Q: A tyrosine sits among the prolines and threonines of a loop in the target, a bacterial DUF192 domain-containing protein. Its sequence is MSVVRPLPTARIFAAVASALVSAAACNSGSSPHVVLTSADGAIPVEVELALTREDQARGLMYRESMPENHGMLFVFADNQDRSFWMKNTPLPLDIIYIGEDARIVSIAQNTTPYSTRAIPSRAPARYVLEVNGGFCRRRGIKVGSEVDLPALPEGSTERGPDS

The starting minibinder is NEELRRFEAEMEAIREAMEGAVERFARKLRERIESGDDPEEARENLRKLEEDYRESVEEYREEYRERKRELTQ

Folding the sequences together gives this model.
Amino acid sequence: MSVVRPLPTARIFAAVASALVSAAACNSGSSPHVVLTSADGAIPVEVELALTREDQARGLMYRESMPENHGMLFVFADNQDRSFWMKNTPLPLDIIYIGEDARIVSIAQNTTPYSTRAIPSRAPARYVLEVNGGFCRRRGIKVGSEVDLPALPEGSTERGPDS
Amino acid sequence: NEELRRFEAEMEAIREAMEGAVERFARKLRERIESGDDPEEARENLRKLEEDYRESVEEYREEYRERKRELTQ
Repeated sequence: MSVVRPLPTARIFAAVASALVSAAACNSGSSPHVVLTSADGAIPVEVELALTREDQARGLMYRESMPENHGMLFVFADNQDRSFWMKNTPLPLDIIYIGEDARIVSIAQNTTPYSTRAIPSRAPARYVLEVNGGFCRRRGIKVGSEVDLPALPEGSTERGPDS
Repeated sequence: NEELRRFEAEMEAIREAMEGAVERFARKLRERIESGDDPEEARENLRKLEEDYRESVEEYREEYRERKRELTQ
């Protein structure tokens, strides 16, 4: 899953987030995580961080599977409307748009693999969390829920990656 | 002509990957329906998947025709 195409340009597939994940985990010995709130309690989700333009453009493209409580957290510098798509993404996803106040503003559930249809945030979002499709239904995650975010470096600017 | 052959191979690989991913997702949704795991929601998602897949196939065909025309001029 990656940021939608208004525009432009770079078709860079090569960016690898593994170095960033290693740096983020150096003291704890584990990957960063978010904690989602449901009626049945707190749900920790391990995340890969998409902080750079390149990581955000690639997202979960080409990823054929990932563990149930795993996801990718996109961190942007500003709180703006977002638009995502499923280009080159074989894994069905739930796309969770999170506002500056760390509350879920909208969820696109069970996105269709490979679809290039734009999936808008419907409200400004500073963070986006991608998890396996159906996760939000199975775990009771709803719009308005709080998200406990890890300590984060600054995200990319509004001119983050183009697809 | 080499460029055209490479293009056609690339487009075929995309078609196969798209079809495989959609089939795997559809199978999971059908399994939910058969097991009674929130079957109405699963049926709704299967209809959405079928509609989105049809649109993706149309986009694939349009891109194929457009690029083939460019490569054969």

How do they meet?

A: The binder lays two helices against the target's loops. Helix 1 covers that tyrosine, Y114, along with P90, P92 and P113, while helix 2 makes mostly polar contacts with the target's N110, T112, T116, R117 and R137. All structures and binding effects here are model predictions, and experiments might show otherwise.

Q: What does E59Y, in the binder's second helix, do?

A: It gives a predicted gain and becomes the best design so far. The glutamate hydrogen-bonds to the target's T116, whereas the tyrosine rests against both T116 and W85, probably covering more surface. The binder's S56 also gains a hydrogen bond to the T116 backbone.

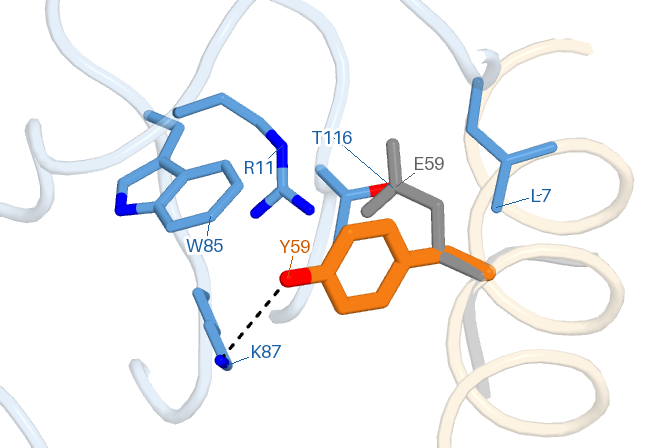
E59Y near the target's W85, K87 and T116, with the old binder laid onto the new pose, the old side chain gray, the new one orange and target residues blue. Dashes in these pictures mark polar contacts in a single prediction; only those that persist from model to model count as bonds in the text.

Q: How about F25H in helix 1?

A: Predicted binding is essentially unchanged, so F25 stays. The phenylalanine lies across the target's P92, N110, T112 and P113. Histidine keeps only the prolines, and hydrogen bonds from the binder's E41 and S56 disappear. A flat ring against the prolines may be enough.

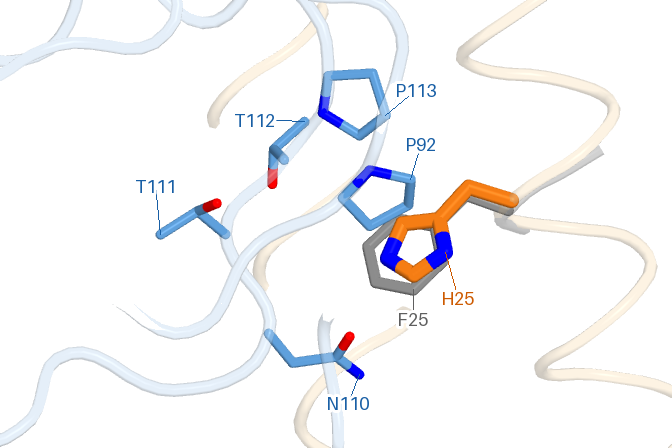
F25H beside the target's P92, N110, T112 and P113.

Q: And F25S?

A: The modelled interaction gets weaker, and the mutant is dropped. Serine reaches only the target's P113, and the binder's E41 loses its hydrogen bond to the target's N110. Histidine loses that bond too, so the missing ring is the likelier cause.

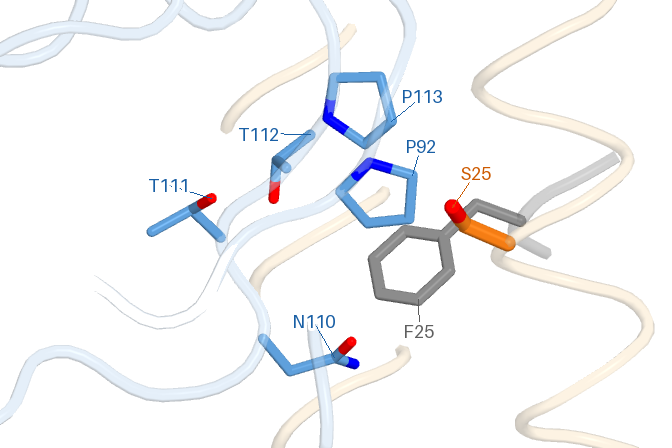
F25S with the target's P92, N110, T112 and P113.

Q: What happens with S56D in helix 2?

A: There is a large predicted loss, so S56 stays. Its hydroxyl hydrogen-bonds to the target backbone at Y114 and T116, while the mutant cannot be placed reliably. Aspartate has no hydroxyl to donate a hydrogen bond, and its charge may be costly so near the backbone.

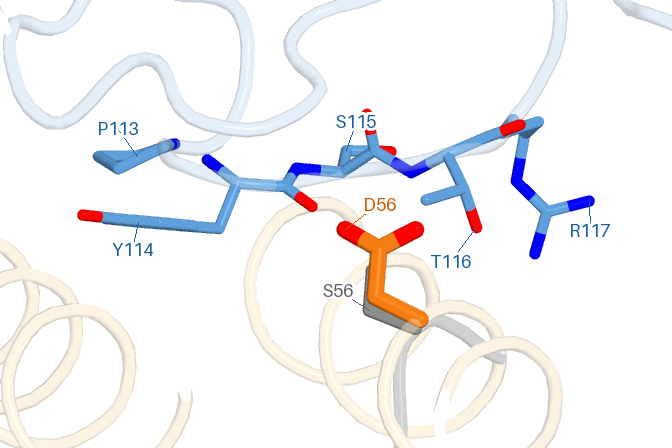
S56D laid onto the earlier design's pose, near the target's Y114, S115 and T116.

Q: What about M18F+R32N, both in helix 1?

A: The pair is expected to reduce affinity sharply and is discarded. Phenylalanine contacts the target's Y114 as methionine does, and asparagine removes a positive charge near the target's R137. The binder's Y60 gains contacts with the target's K87 and Y114 backbone, while E41 loses its bond to N110. These contacts don't explain so large a drop, and neither mutation can be singled out.

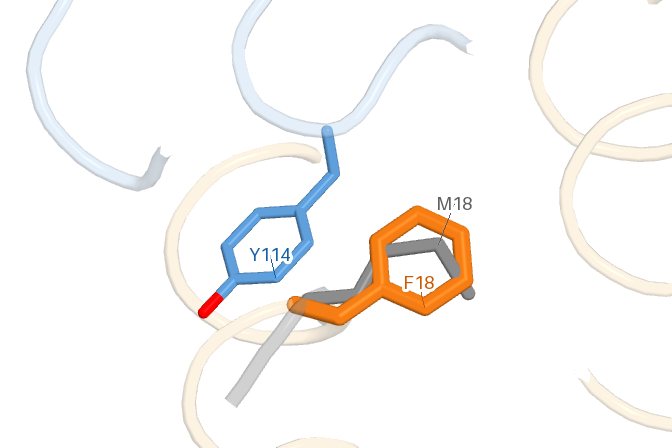
M18F beside the target's Y114.

Q: What does E66Q do, late in helix 2?

A: Predicted binding stays about level, and E66 is retained. Neither side chain makes lasting contact with the target, which probably makes the charge unimportant here.

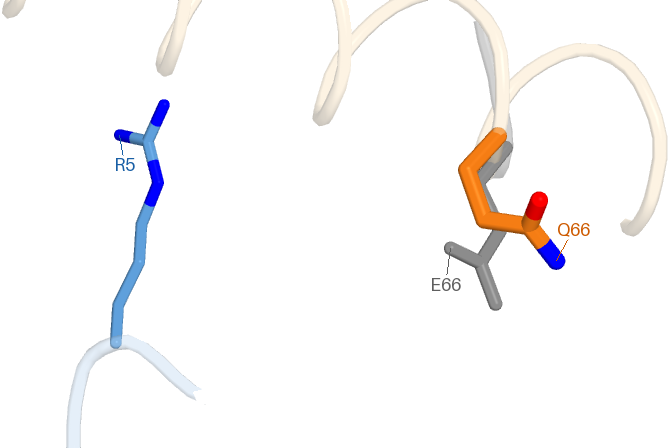
E66Q with the target's R5.

Q: How does S56T fare?

A: Predicted binding is improved, and this mutant, carrying E59Y+S56T, is now the best design so far. Threonine keeps the hydrogen bond to the target's T116 backbone, gives up the one to Y114 and nestles against S115. Its methyl group plausibly adds packing while the hydroxyl, which aspartate lacks, is preserved.

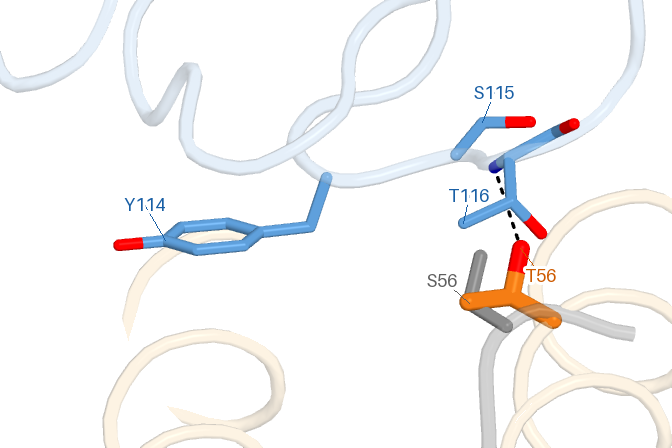
S56T alongside the target's Y114, S115 and T116.

Q: And Y59R?

A: It underperforms in silico, so Y59 remains. Arginine replaces the ring's contact with the target's T116 by a hydrogen bond to that residue's backbone, and the binder's T56 loses its own bond there. The binder's L49 gains contact with the target's T112, but the exchange seems a poor one.

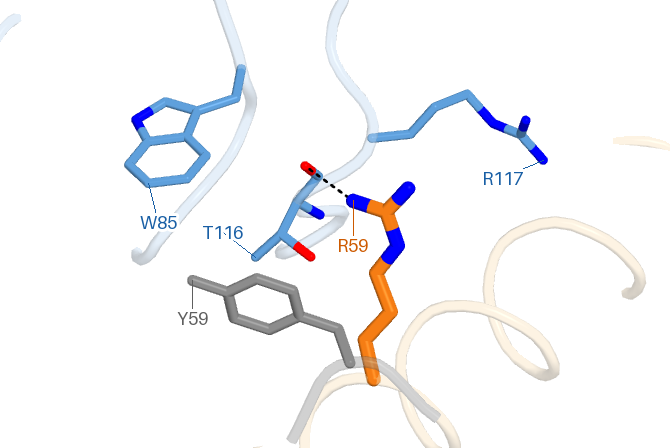
Y59R near the target's W85, T116 and R117.

Q: What comes of A17P+Y59E, one in each helix?

A: The result is a predicted loss, and neither is kept. Proline only grazes the target's Y114, which alanine sits against, and may strain helix 1. Glutamate hydrogen-bonds to the target's T116, but the binder's T56 and Y60 lose their contacts with it. Undoing the earlier tyrosine gain probably contributes, though the proline's share is unknown.

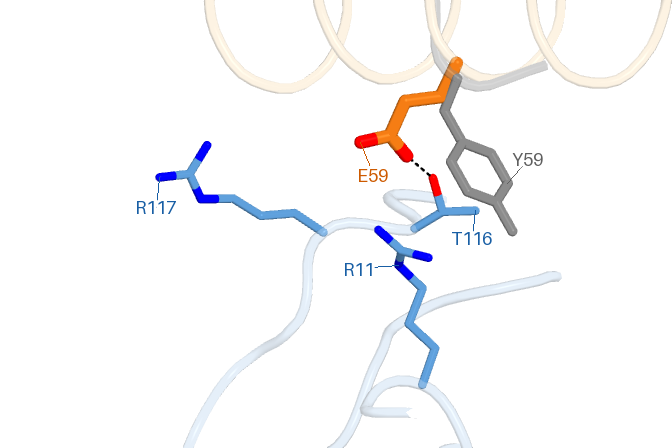
Y59E near the target's T116 and R117, with the old binder laid onto the new pose.

Q: What about A21Y+K48L?

A: The modelled interaction gets much weaker, and the pair is rejected. The binder's A21 fits against the target's P90 and Y114, and K48 hydrogen-bonds to the backbone of the target's N110. The mutant has no trustworthy binding position. Tyrosine may be too big, leucine cannot make that bond, and either could be responsible.

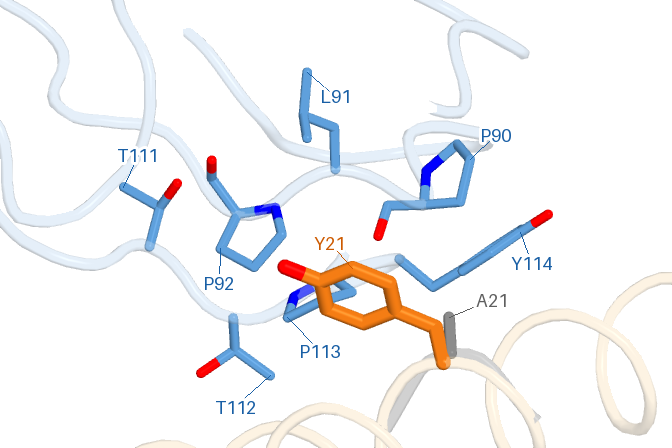
A21Y laid onto the earlier design's pose, among the target's P90, P92, P113 and Y114.

Q: What does D52L do in the middle of helix 2?

A: Predicted binding is greatly reduced, so D52 stays. The aspartate sits against the target's T112, hydrogen-bonds to it and forms a salt bridge with R117. With leucine, the complex is too uncertain to interpret. Losing both polar interactions is the likely reason.

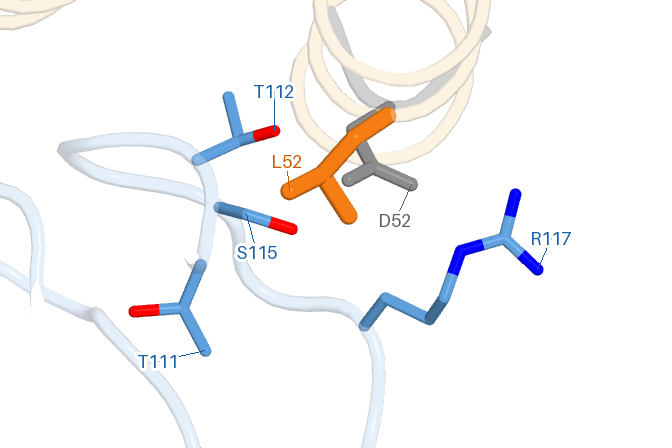
D52L laid onto the earlier design's pose, by the target's T112, S115 and R117.

Q: And F25N+D37T?

A: This mutant underperforms heavily in silico and is set aside. The binder's F25 covers the target's P92, N110 and P113, whereas D37, in the loop between the helices, just brushes the target's R137. No dependable arrangement emerges for the mutant. The serine result makes the lost ring a suspect, but D37T may contribute.

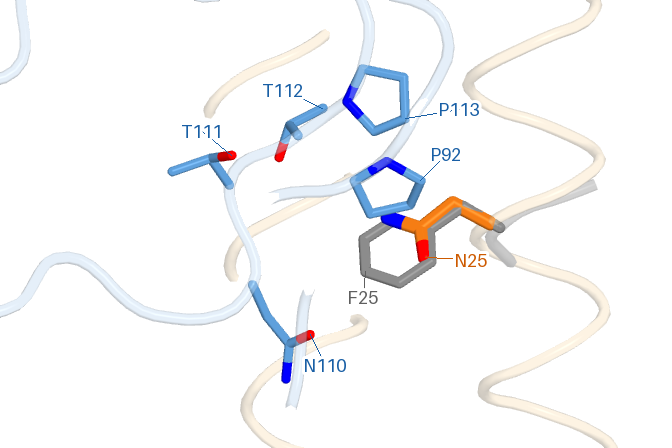
F25N laid onto the earlier design's pose, facing the target's P92, N110 and P113.

Q: How does Y59F compare?

A: It is expected to reduce affinity greatly, so tyrosine stays. Phenylalanine still meets the target's T116 and also touches W85. Farther off, the binder's D38 loses a salt bridge to the target's R137, and E41 its hydrogen bond to N110. The tyrosine hydroxyl appears to matter, although the local contacts don't show why.

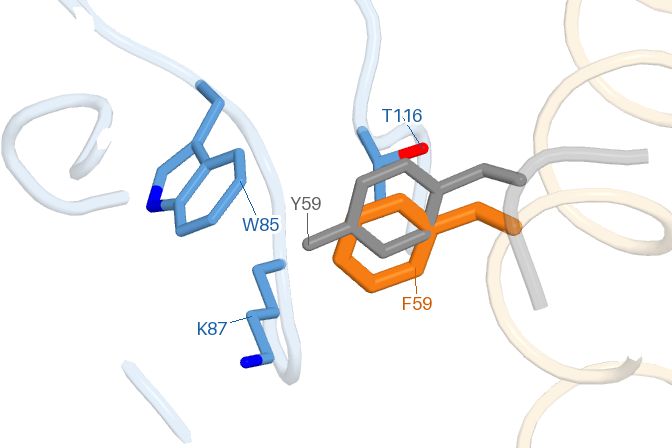
Y59F beside the target's W85, K87 and T116.

Q: What about E55Q in helix 2?

A: The modelled interaction is about as strong as before, and E55 is kept. Glutamine gives up the salt bridge with the target's R117 but still lies against it, and hydrogen-bonds to its backbone and to T116. The binder's D52 and Y59 also pick up contacts. These additions may offset the lost charge pairing.

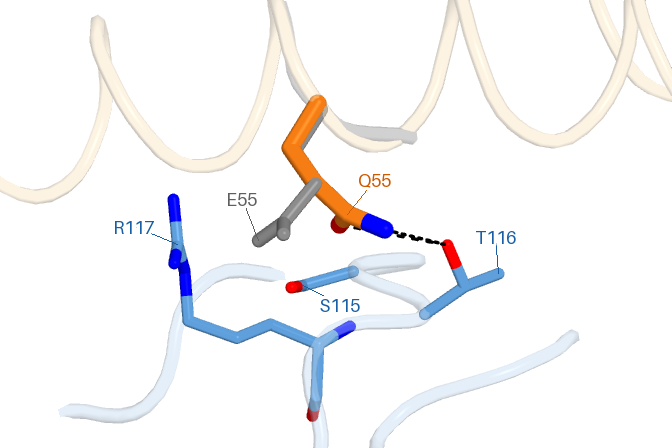
E55Q by the target's S115, T116 and R117, with the old binder laid onto the new pose.

Q: What do N45Q+L49A do in the same helix?

A: Together they are expected to enhance affinity, and they join E59Y+S56T in the best design so far. The longer glutamine adds a hydrogen bond to the target's N110, which asparagine merely touches. Alanine, like leucine, only skims the target's T112. The binder's F25 and D52 gain contact with the target's T112 and S115 respectively, while R24 and D38 lose salt bridges and E41 its bond to N110. The helices may settle differently, but the credit cannot be divided between the mutations.

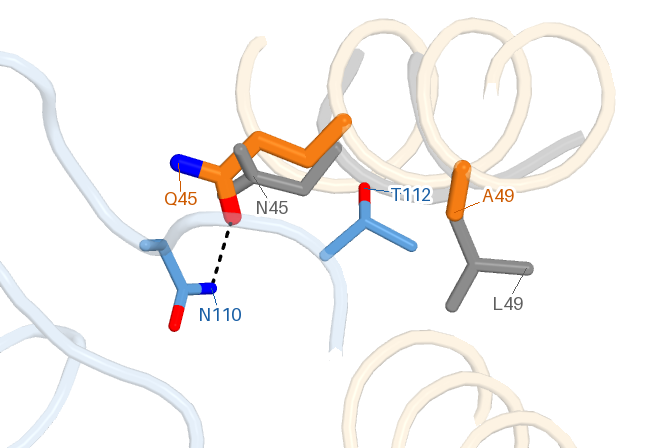
N45Q+L49A beside the target's N110 and T112.

Q: And V22I in helix 1?

A: Predicted binding shows no clear change, so V22 remains. Valine makes only glancing contact with the target's P113, and isoleucine does the same with T112 and P113. The extra carbon apparently adds little.

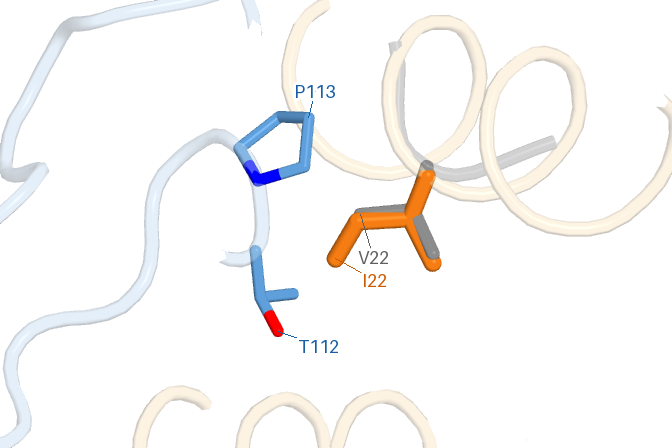
V22I near the target's T112 and P113.

Q: What happens with A17W?

A: It brings a steep predicted loss and is not adopted. Alanine lies against the target's Y114, whereas tryptophan leaves it and contacts the target's V16 instead. The large ring probably cannot fit where the methyl group does.

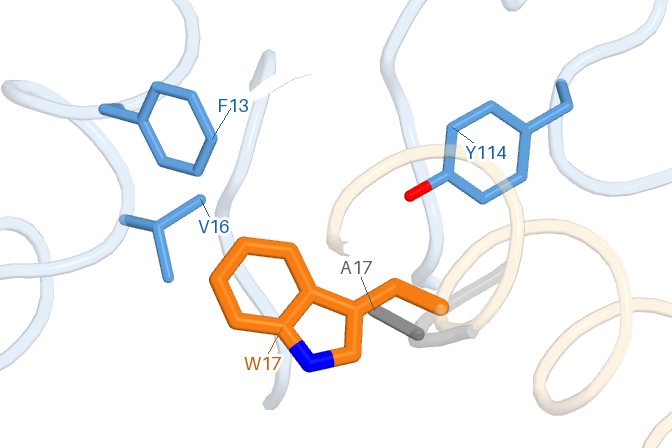
A17W with the target's F13, V16 and Y114, the old binder laid onto the new pose.

Q: How about R24Y+Y60T?

A: Predicted binding falls a long way, and both are dropped. The binder's R24 hardly reaches the target's E64, while Y60 leans on the target's T116. The mutant's placement is unresolved. Removing the ring at 60 or adding one at 24 could each disturb the fit.

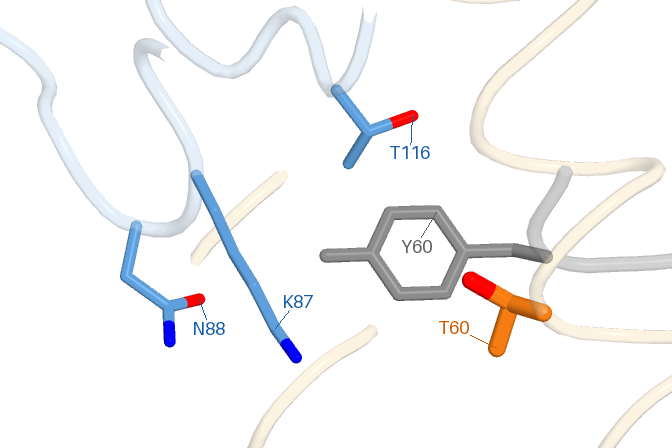
Y60T laid onto the earlier design's pose, near the target's K87, N88 and T116.

Q: Which design is best overall?

A: The one carrying N45Q+L49A+S56T+E59Y, which far outperforms the start in silico and has a confidently predicted interface. Its sequence is NEELRRFEAEMEAIREAMEGAVERFARKLRERIESGDDPEEAREQLRKAEEDYRETVEYYREEYRERKRELTQ

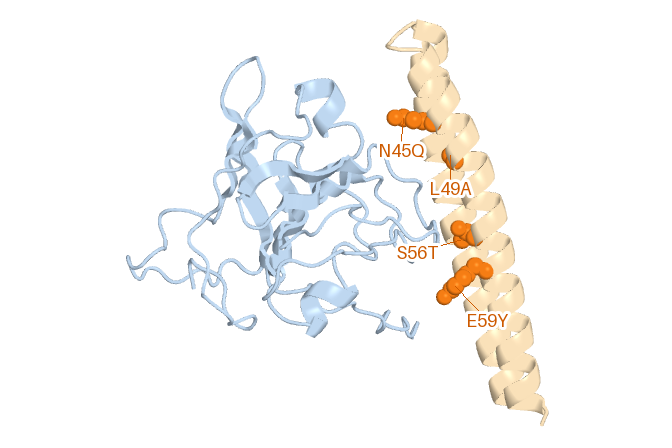
The whole final complex, with the target pale blue, the binder pale orange and side chains that differ from the start as orange spheres.

Q: What does this target want from a binder?

A: The predictions favor a close fit along the target's loop from N110 to R117. On binder helix 1, that means alanine at 17 against Y114 and a ring at 25, phenylalanine or histidine, over P92 and P113. The binder's M18 and A21 also line Y114, though the evidence for keeping them comes only from paired mutations.

On helix 2, they favor aspartate at 52 for the target's T112 and R117, threonine at 56 for the T116 backbone, and tyrosine specifically at 59 for W85 and T116. Glutamine at 45, bonded to the target's N110, is favored together with alanine at 49. Binder positions 22, 55 and 66 tolerate conservative changes.

The predictions argue against bulk at 17, a small polar residue at 25, a hydrophobic replacement at 52, a negative charge at 56, and glutamate, arginine or even phenylalanine at 59.